Side-chain replacements in a minibinder against an Arthrobacter solute-binding protein

The target was a solute-binding protein family 3/N-terminal domain-containing protein from Arthrobacter.

Target sequence: MRVYGEIVNGSQKTLILALAMLLLLSACGGNYPADPYGTLQRATGGSLRVGVAQNEPFTSVVGSRPSGLEVDLIREYAERIGAEVQWETDGEDDLMEELSHGELDVVIGGITEHTPWKTEVGLTNPYATTTNAGGEQEKHVLAIRKGENAFLMDLERFLEGKELPI

Starting binder sequence: GEWFEEELPDGTIYRARPRRIKDDDGDDAVEFEVELPNGDTFKVIVPAPSNPYGIIRVFAPEKNKKIAKKIARNLRDILRALAQ

All structures and binding outcomes described here were computed, and none was measured.

Step 1. I55D with I56E was predicted to bind far worse than the starting design, which remained the running best. Binder Ile55 had rested against target Ser64, Trp87, Glu88 and Thr89, and the backbones of binder Ile55 and Ile56 had hydrogen-bonded to those of target Ser64 and Trp87, respectively. The variant could not be placed reliably. Acidic side chains probably suited this partly nonpolar site beside target Glu88 poorly, although neither replacement was tested alone.

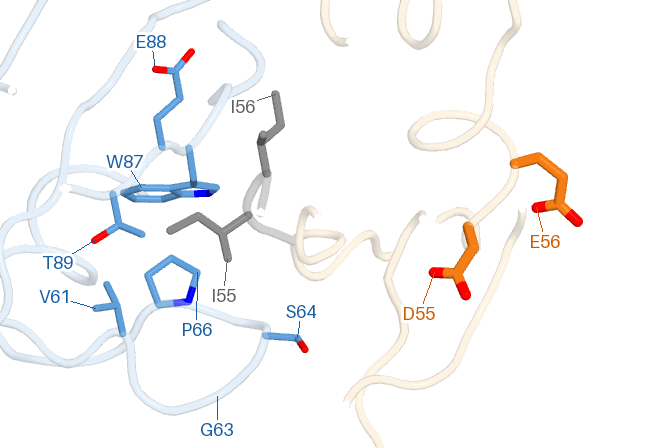
I55D and I56E are overlaid on the earlier pose near target Ser64, Trp87, Glu88 and Thr89, with old side chains gray, new ones orange and target residues blue. The close-ups each come from a single predicted structure, whose polar contacts are dashed; the text counts only contacts that most of the models share.

Step 2. The R73E variant, built from the running best, was modelled as a much weaker binder and was discarded. Arg73, in the binder's helix, had formed salt bridges with target Glu88, Glu98 and Glu103. No dependable complex emerged with glutamate, presumably because attraction to this acidic cluster had turned into repulsion.

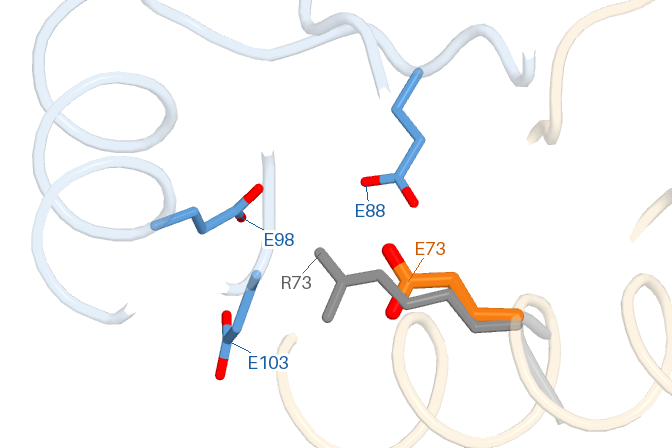
R73E is overlaid on the earlier pose beside target Glu88, Glu98 and Glu103.

Step 3. With R57W in place, the binder was expected to hold the target far more loosely, and the replacement was dropped. From a binder strand, Arg57 had hydrogen-bonded to the backbone of target Val61 and Gly63. Tryptophan lay against target Thr89 instead, and binder Glu62 came close to the like-charged target Asp94. The new packing apparently could not make up for arginine's hold on the target loop.

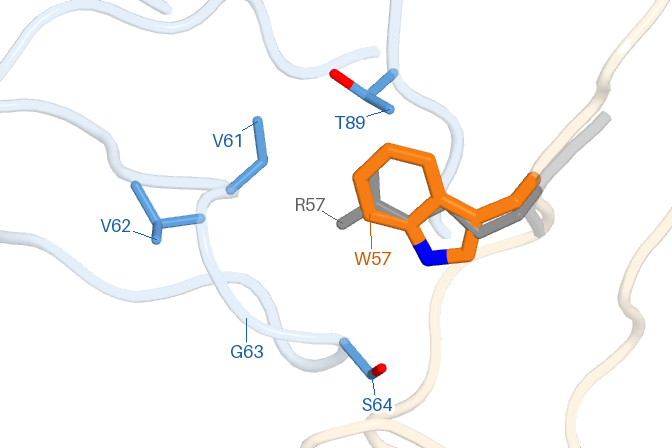
R57W is shown with target Val61, Gly63 and Thr89.

Step 4. The D27A/I55R mutant was predicted to bind less avidly than the running best and was not kept. Alanine gave up the salt bridge from binder Asp27 to target Arg65. Binder Arg55 added hydrogen bonds to target Thr89 and the Gly63 backbone, but the pose shifted, and binder Asp25 lost its bonds to the backbone of target Ser64 and Arg65. Either replacement could have been responsible.

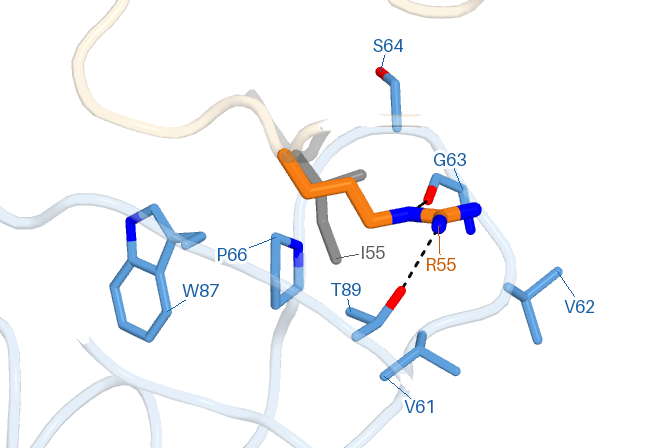
I55R is shown near target Gly63, Ser64, Trp87 and Thr89, with the old binder overlaid on the new pose.

Step 5. I55F was classified as roughly neutral for predicted affinity, so the running best stood. The phenylalanine kept the backbone hydrogen bond to target Ser64 and extended the packing to target Val52, Val61, Arg65 and Pro66. The site evidently had room for an aromatic ring, though the contacts did not explain why wider packing brought no gain.

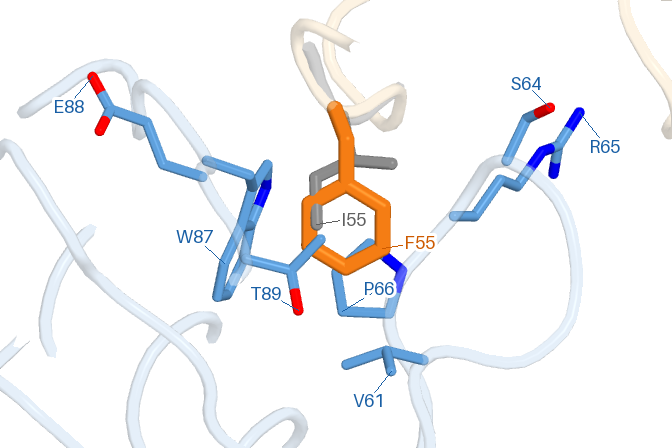
I55F is shown among target Val61, Ser64, Arg65, Pro66 and Trp87.

Step 6. According to the model, K65E likely diminished binding greatly, and it was set aside. Lys65, in the binder's helix, had paired with target Asp90, whereas the variant had no trustworthy placement. A carboxylate facing Asp90, with target Asp94 nearby, was probably repelled.

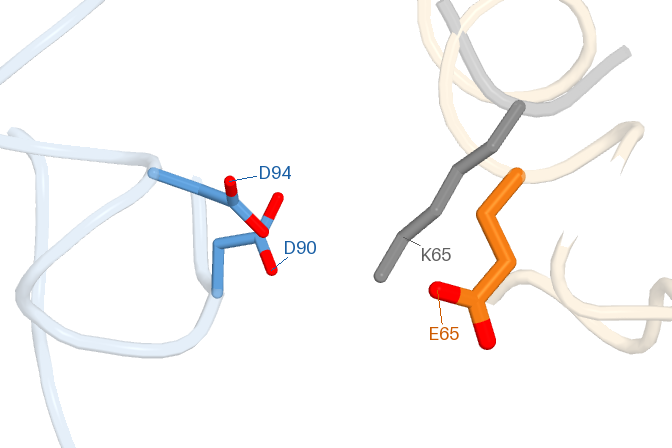
K65E is shown with target Asp90 and Asp94.

Step 7. For Y53K with I56L, the computed call was little difference, and neither was retained. Binder Lys53 leaned on target Arg65 as the tyrosine had, now with like charges close together. Binder Leu56 preserved the backbone bond to target Trp87 and touched Glu88, while binder Asp25 gained a salt bridge to target Arg65. These gains may have offset the repulsion.

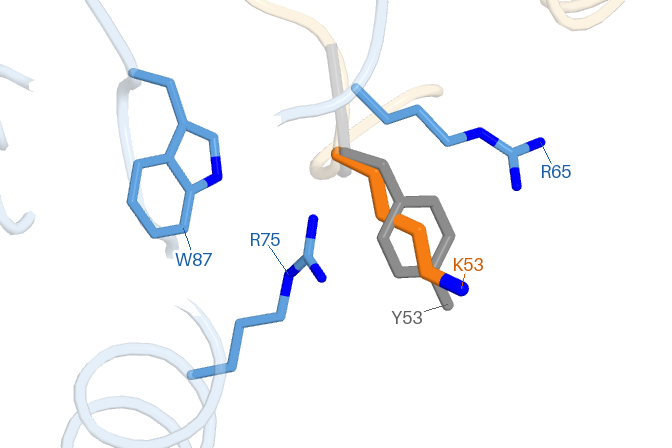
Y53K is shown near target Arg65, Arg75 and Trp87.

Step 8. The R73Y variant was predicted to be much weaker than the running best and was rejected. The salt bridges from binder Arg73 to target Glu88, Glu98 and Glu103 gave way to an uncertain pose. Since neutral tyrosine fared badly, as glutamate had, the cluster seemed to need a positive partner, and merely avoiding repulsion was not enough.

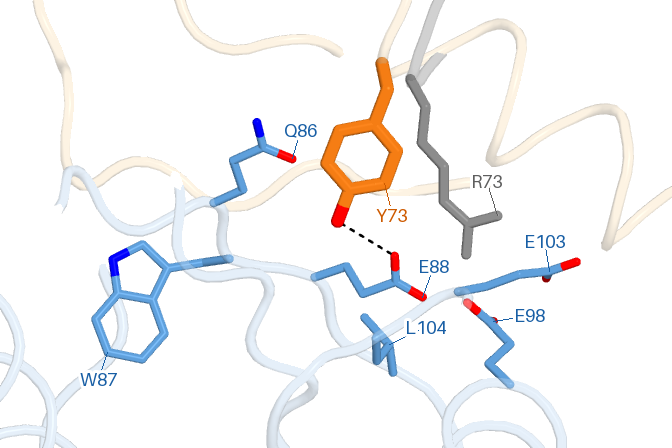
R73Y is shown facing target Glu88, Glu98 and Glu103.

Step 9. Once Y53F and I55V were introduced, the binder was expected to bind about as before, leaving the running best unchanged. Binder Phe53 lay against target Arg65 and also Arg75. Binder Val55 kept the backbone bond to target Ser64 and nestled against Pro66, Trp87 and Thr89. Both conservative replacements appeared to preserve the essential packing.

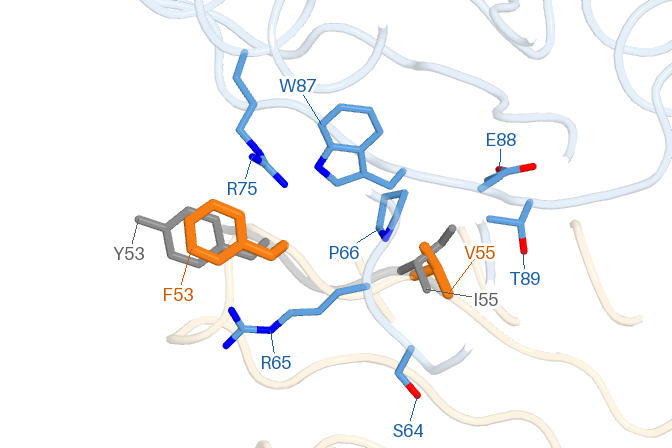
I55V and Y53F are shown with target Ser64, Arg65, Pro66, Arg75 and Trp87.

Step 10. The K69R/R76I mutant was modelled as binding far less avidly and was not carried forward. Binder Lys69 had formed salt bridges with target Asp90 and Glu98, while binder Arg76 had hydrogen-bonded to target Gln86 and paired with Glu88. The variant yielded no reliable arrangement. Isoleucine could supply neither polar interaction, a plausible cause, but its effect was not separated from that of K69R.

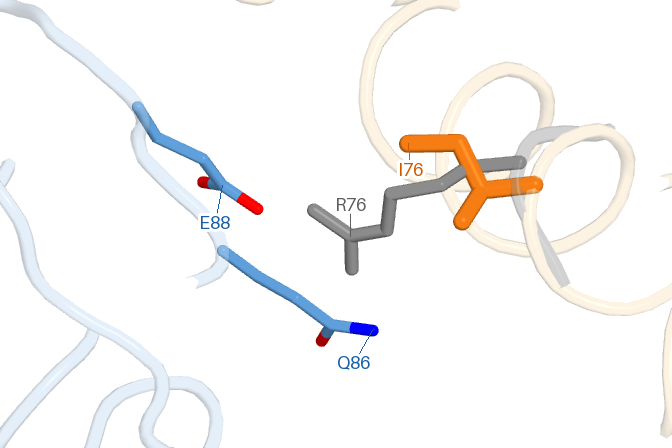
R76I is overlaid on the earlier pose beside target Gln86 and Glu88.

Step 11. Y53P with R73K was classified as reducing predicted affinity, and both were dropped. Binder Lys73 still paired with target Glu88 and Glu98 but no longer with Glu103. Proline only grazed target Arg65, where the tyrosine had packed, and binder Ile55 lost its packing against target Ser64. Lysine's shorter reach, proline's rigid backbone or both may have contributed.

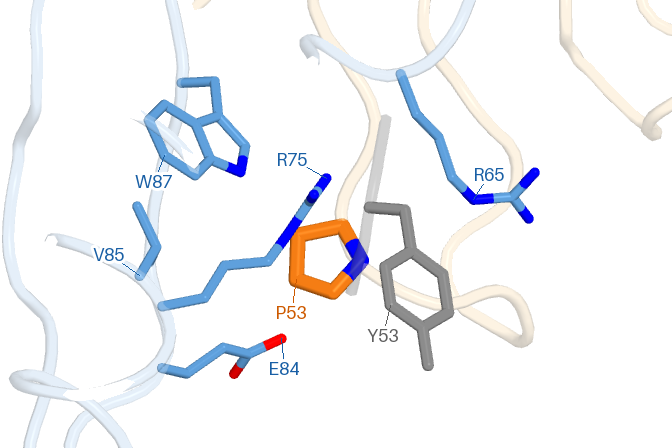
Y53P is shown near target Arg65, Glu84, Val85 and Trp87.

Step 12. The model suggested that K65W likely weakened binding, so it was not kept. The binder's salt bridge to target Asp90 became a hydrogen bond from tryptophan, and new salt bridges from binder Lys66 to target Glu97 and binder Lys69 to target Glu88 did not compensate. Together with step 6, this implied that binder position 65 preferred positive charge, with a neutral donor costing less than an acid.

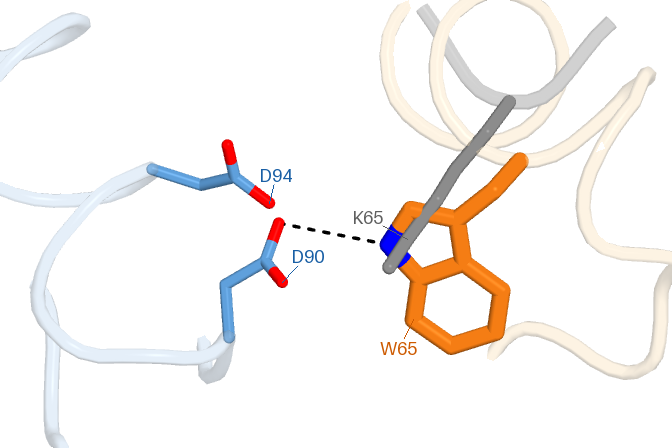
K65W is shown with target Asp90 and Asp94.

Step 13. For K69H, the computed call was better binding, and this variant became the running best. Binder Lys69 had bridged target Asp90 and Glu98; histidine instead packed against target Glu88 and Asp90 and hydrogen-bonded to the latter. Binder Ile55 and Ile56 gained packing, although binder Asp24 and Asp25 lost hydrogen bonds to the target loop around Ser64. A compact polar ring may have seated the helix more snugly than lysine did.

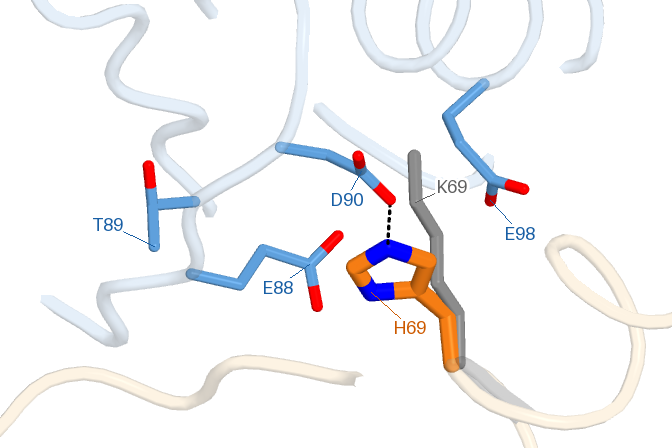
K69H is shown near target Glu88, Asp90 and Glu98, with the old binder overlaid on the new pose.

Step 14. The E7W/L82M variant, built on the running best with its His69, was predicted to be neither appreciably stronger nor weaker and was not retained. Neither binder position, one in the first strand and the other late in the helix, touched the target consistently before or after, which probably explained the indifference.

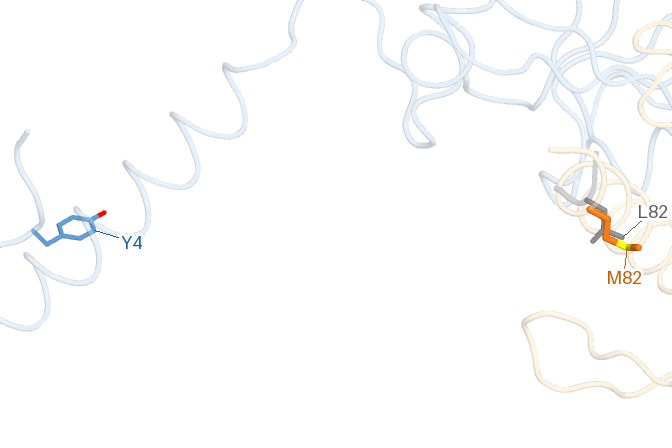
L82M is shown with target Tyr4.

Step 15. With R76A in place, the binder was expected to bind far more loosely, and the arginine was kept. In the running best, binder Arg76 had packed against and hydrogen-bonded to target Gln86, which alanine scarcely reached. This single replacement suggested that the position needed a long, hydrogen-bonding side chain, consistent with step 10.

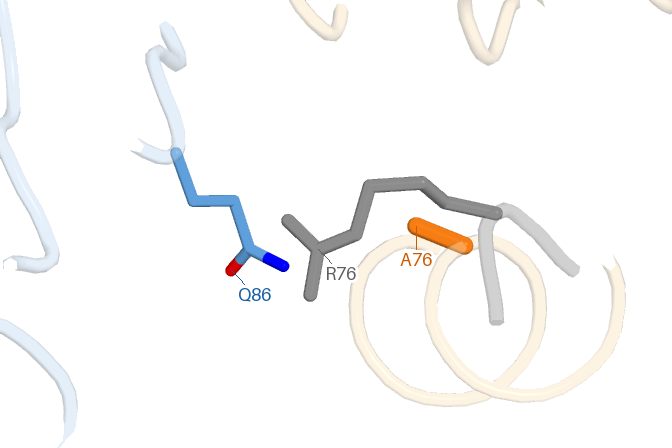
R76A is shown with target Gln86.

Step 16. The D23L/I55M mutant was predicted to bind more avidly and became the new running best. Binder Leu23 kept the aspartate's packing against target Ser64 without its hydrogen bonds, while binder Asp25 and Asp27 gained contacts with that serine. Binder Met55 retained the backbone bond to target Ser64 and the packing against Pro66, Trp87 and Thr89, and exchanged side-chain contact with Val52, Ser64 and Glu88 for Val61 and Arg65. Flexible methionine may have fitted this surface well, but the gain belonged to the pair.

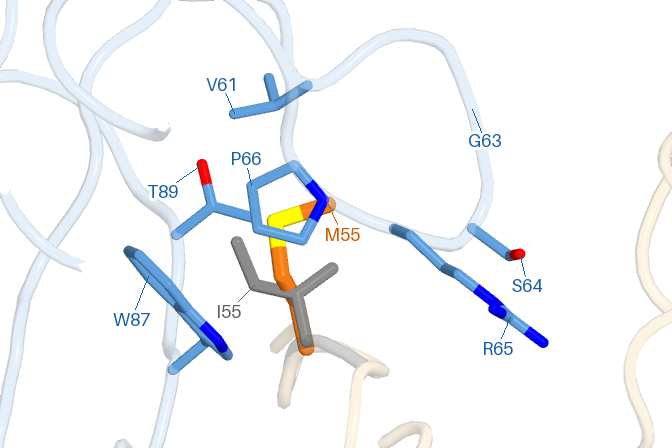
I55M is shown among target Val61, Arg65, Pro66, Trp87 and Thr89.

Step 17. Y53G with E62S was classified as enhancing predicted affinity, and both were carried forward. Glycine gave up most of the tyrosine's contact with target Arg65, to which binder Asn51 now hydrogen-bonded. Binder Glu62 had sat near target Asp94; serine made no lasting contact, and binder Lys65 now packed against that aspartate. Relief of charge repulsion and a more adaptable binder loop were both plausible reasons, but neither was isolated.

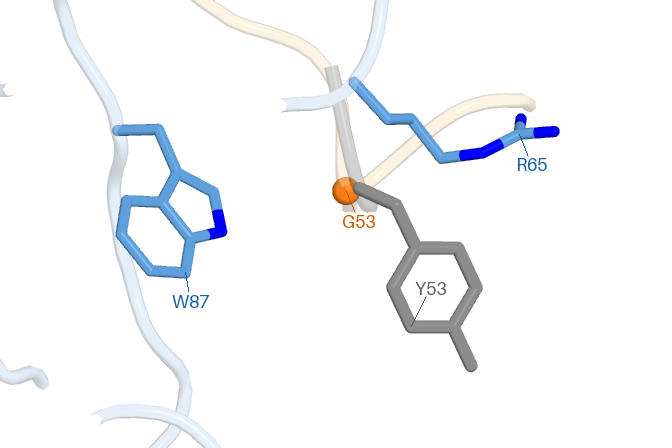
Y53G is shown near target Arg65 and Trp87.

The best design overall carried D23L, Y53G, I55M, E62S and K69H. It had a confidently modelled interface and was predicted to bind far better than the starting design.

Final binder sequence: GEWFEEELPDGTIYRARPRRIKLDDGDDAVEFEVELPNGDTFKVIVPAPSNPGGMIRVFAPSKNKKIAHKIARNLRDILRALAQ

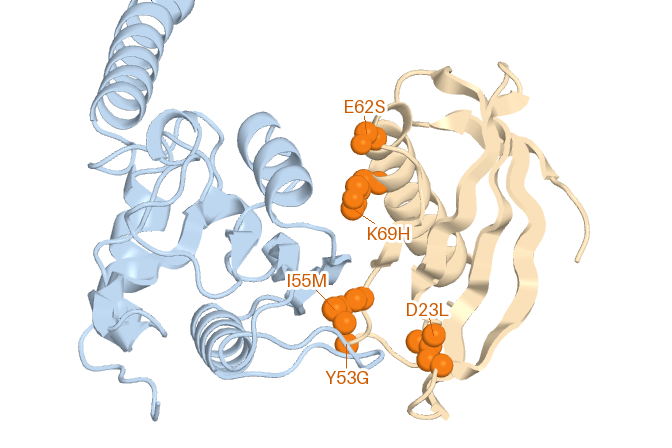
The final complex is shown with the target in pale blue, the binder in pale orange and the side chains that differ from the start as orange spheres.

The predictions favored a binder helix presenting positive and hydrogen-bonding side chains to the target's acidic face. Binder Lys65 met target Asp90 and Asp94, Arg73 met Glu88, Glu98 and Glu103, and Arg76 held Gln86. Binder Arg80 paired with target Glu84 but was never varied. At binder position 69, beside target Glu88 and Asp90, histidine was preferred to lysine.

Alongside the helix, the predictions favored binder Arg57 for bonding to the backbone of target Val61 and Gly63, and backbone pairing of binder residues 55 and 56 with target Ser64 and Trp87. A hydrophobic side chain suited binder position 55, with methionine in the best design. Binder Leu23, Asp25, Asp27 and Asn51 engaged target Ser64 or Arg65, and the small residues Gly53 and Ser62 were favored as a pair.

The predictions argued against acidic or aromatic residues at binder positions 65 and 73, tryptophan at 57 and shortening of Arg76. Charged residues at binder position 55 also appeared best avoided, although they were tried only alongside other replacements.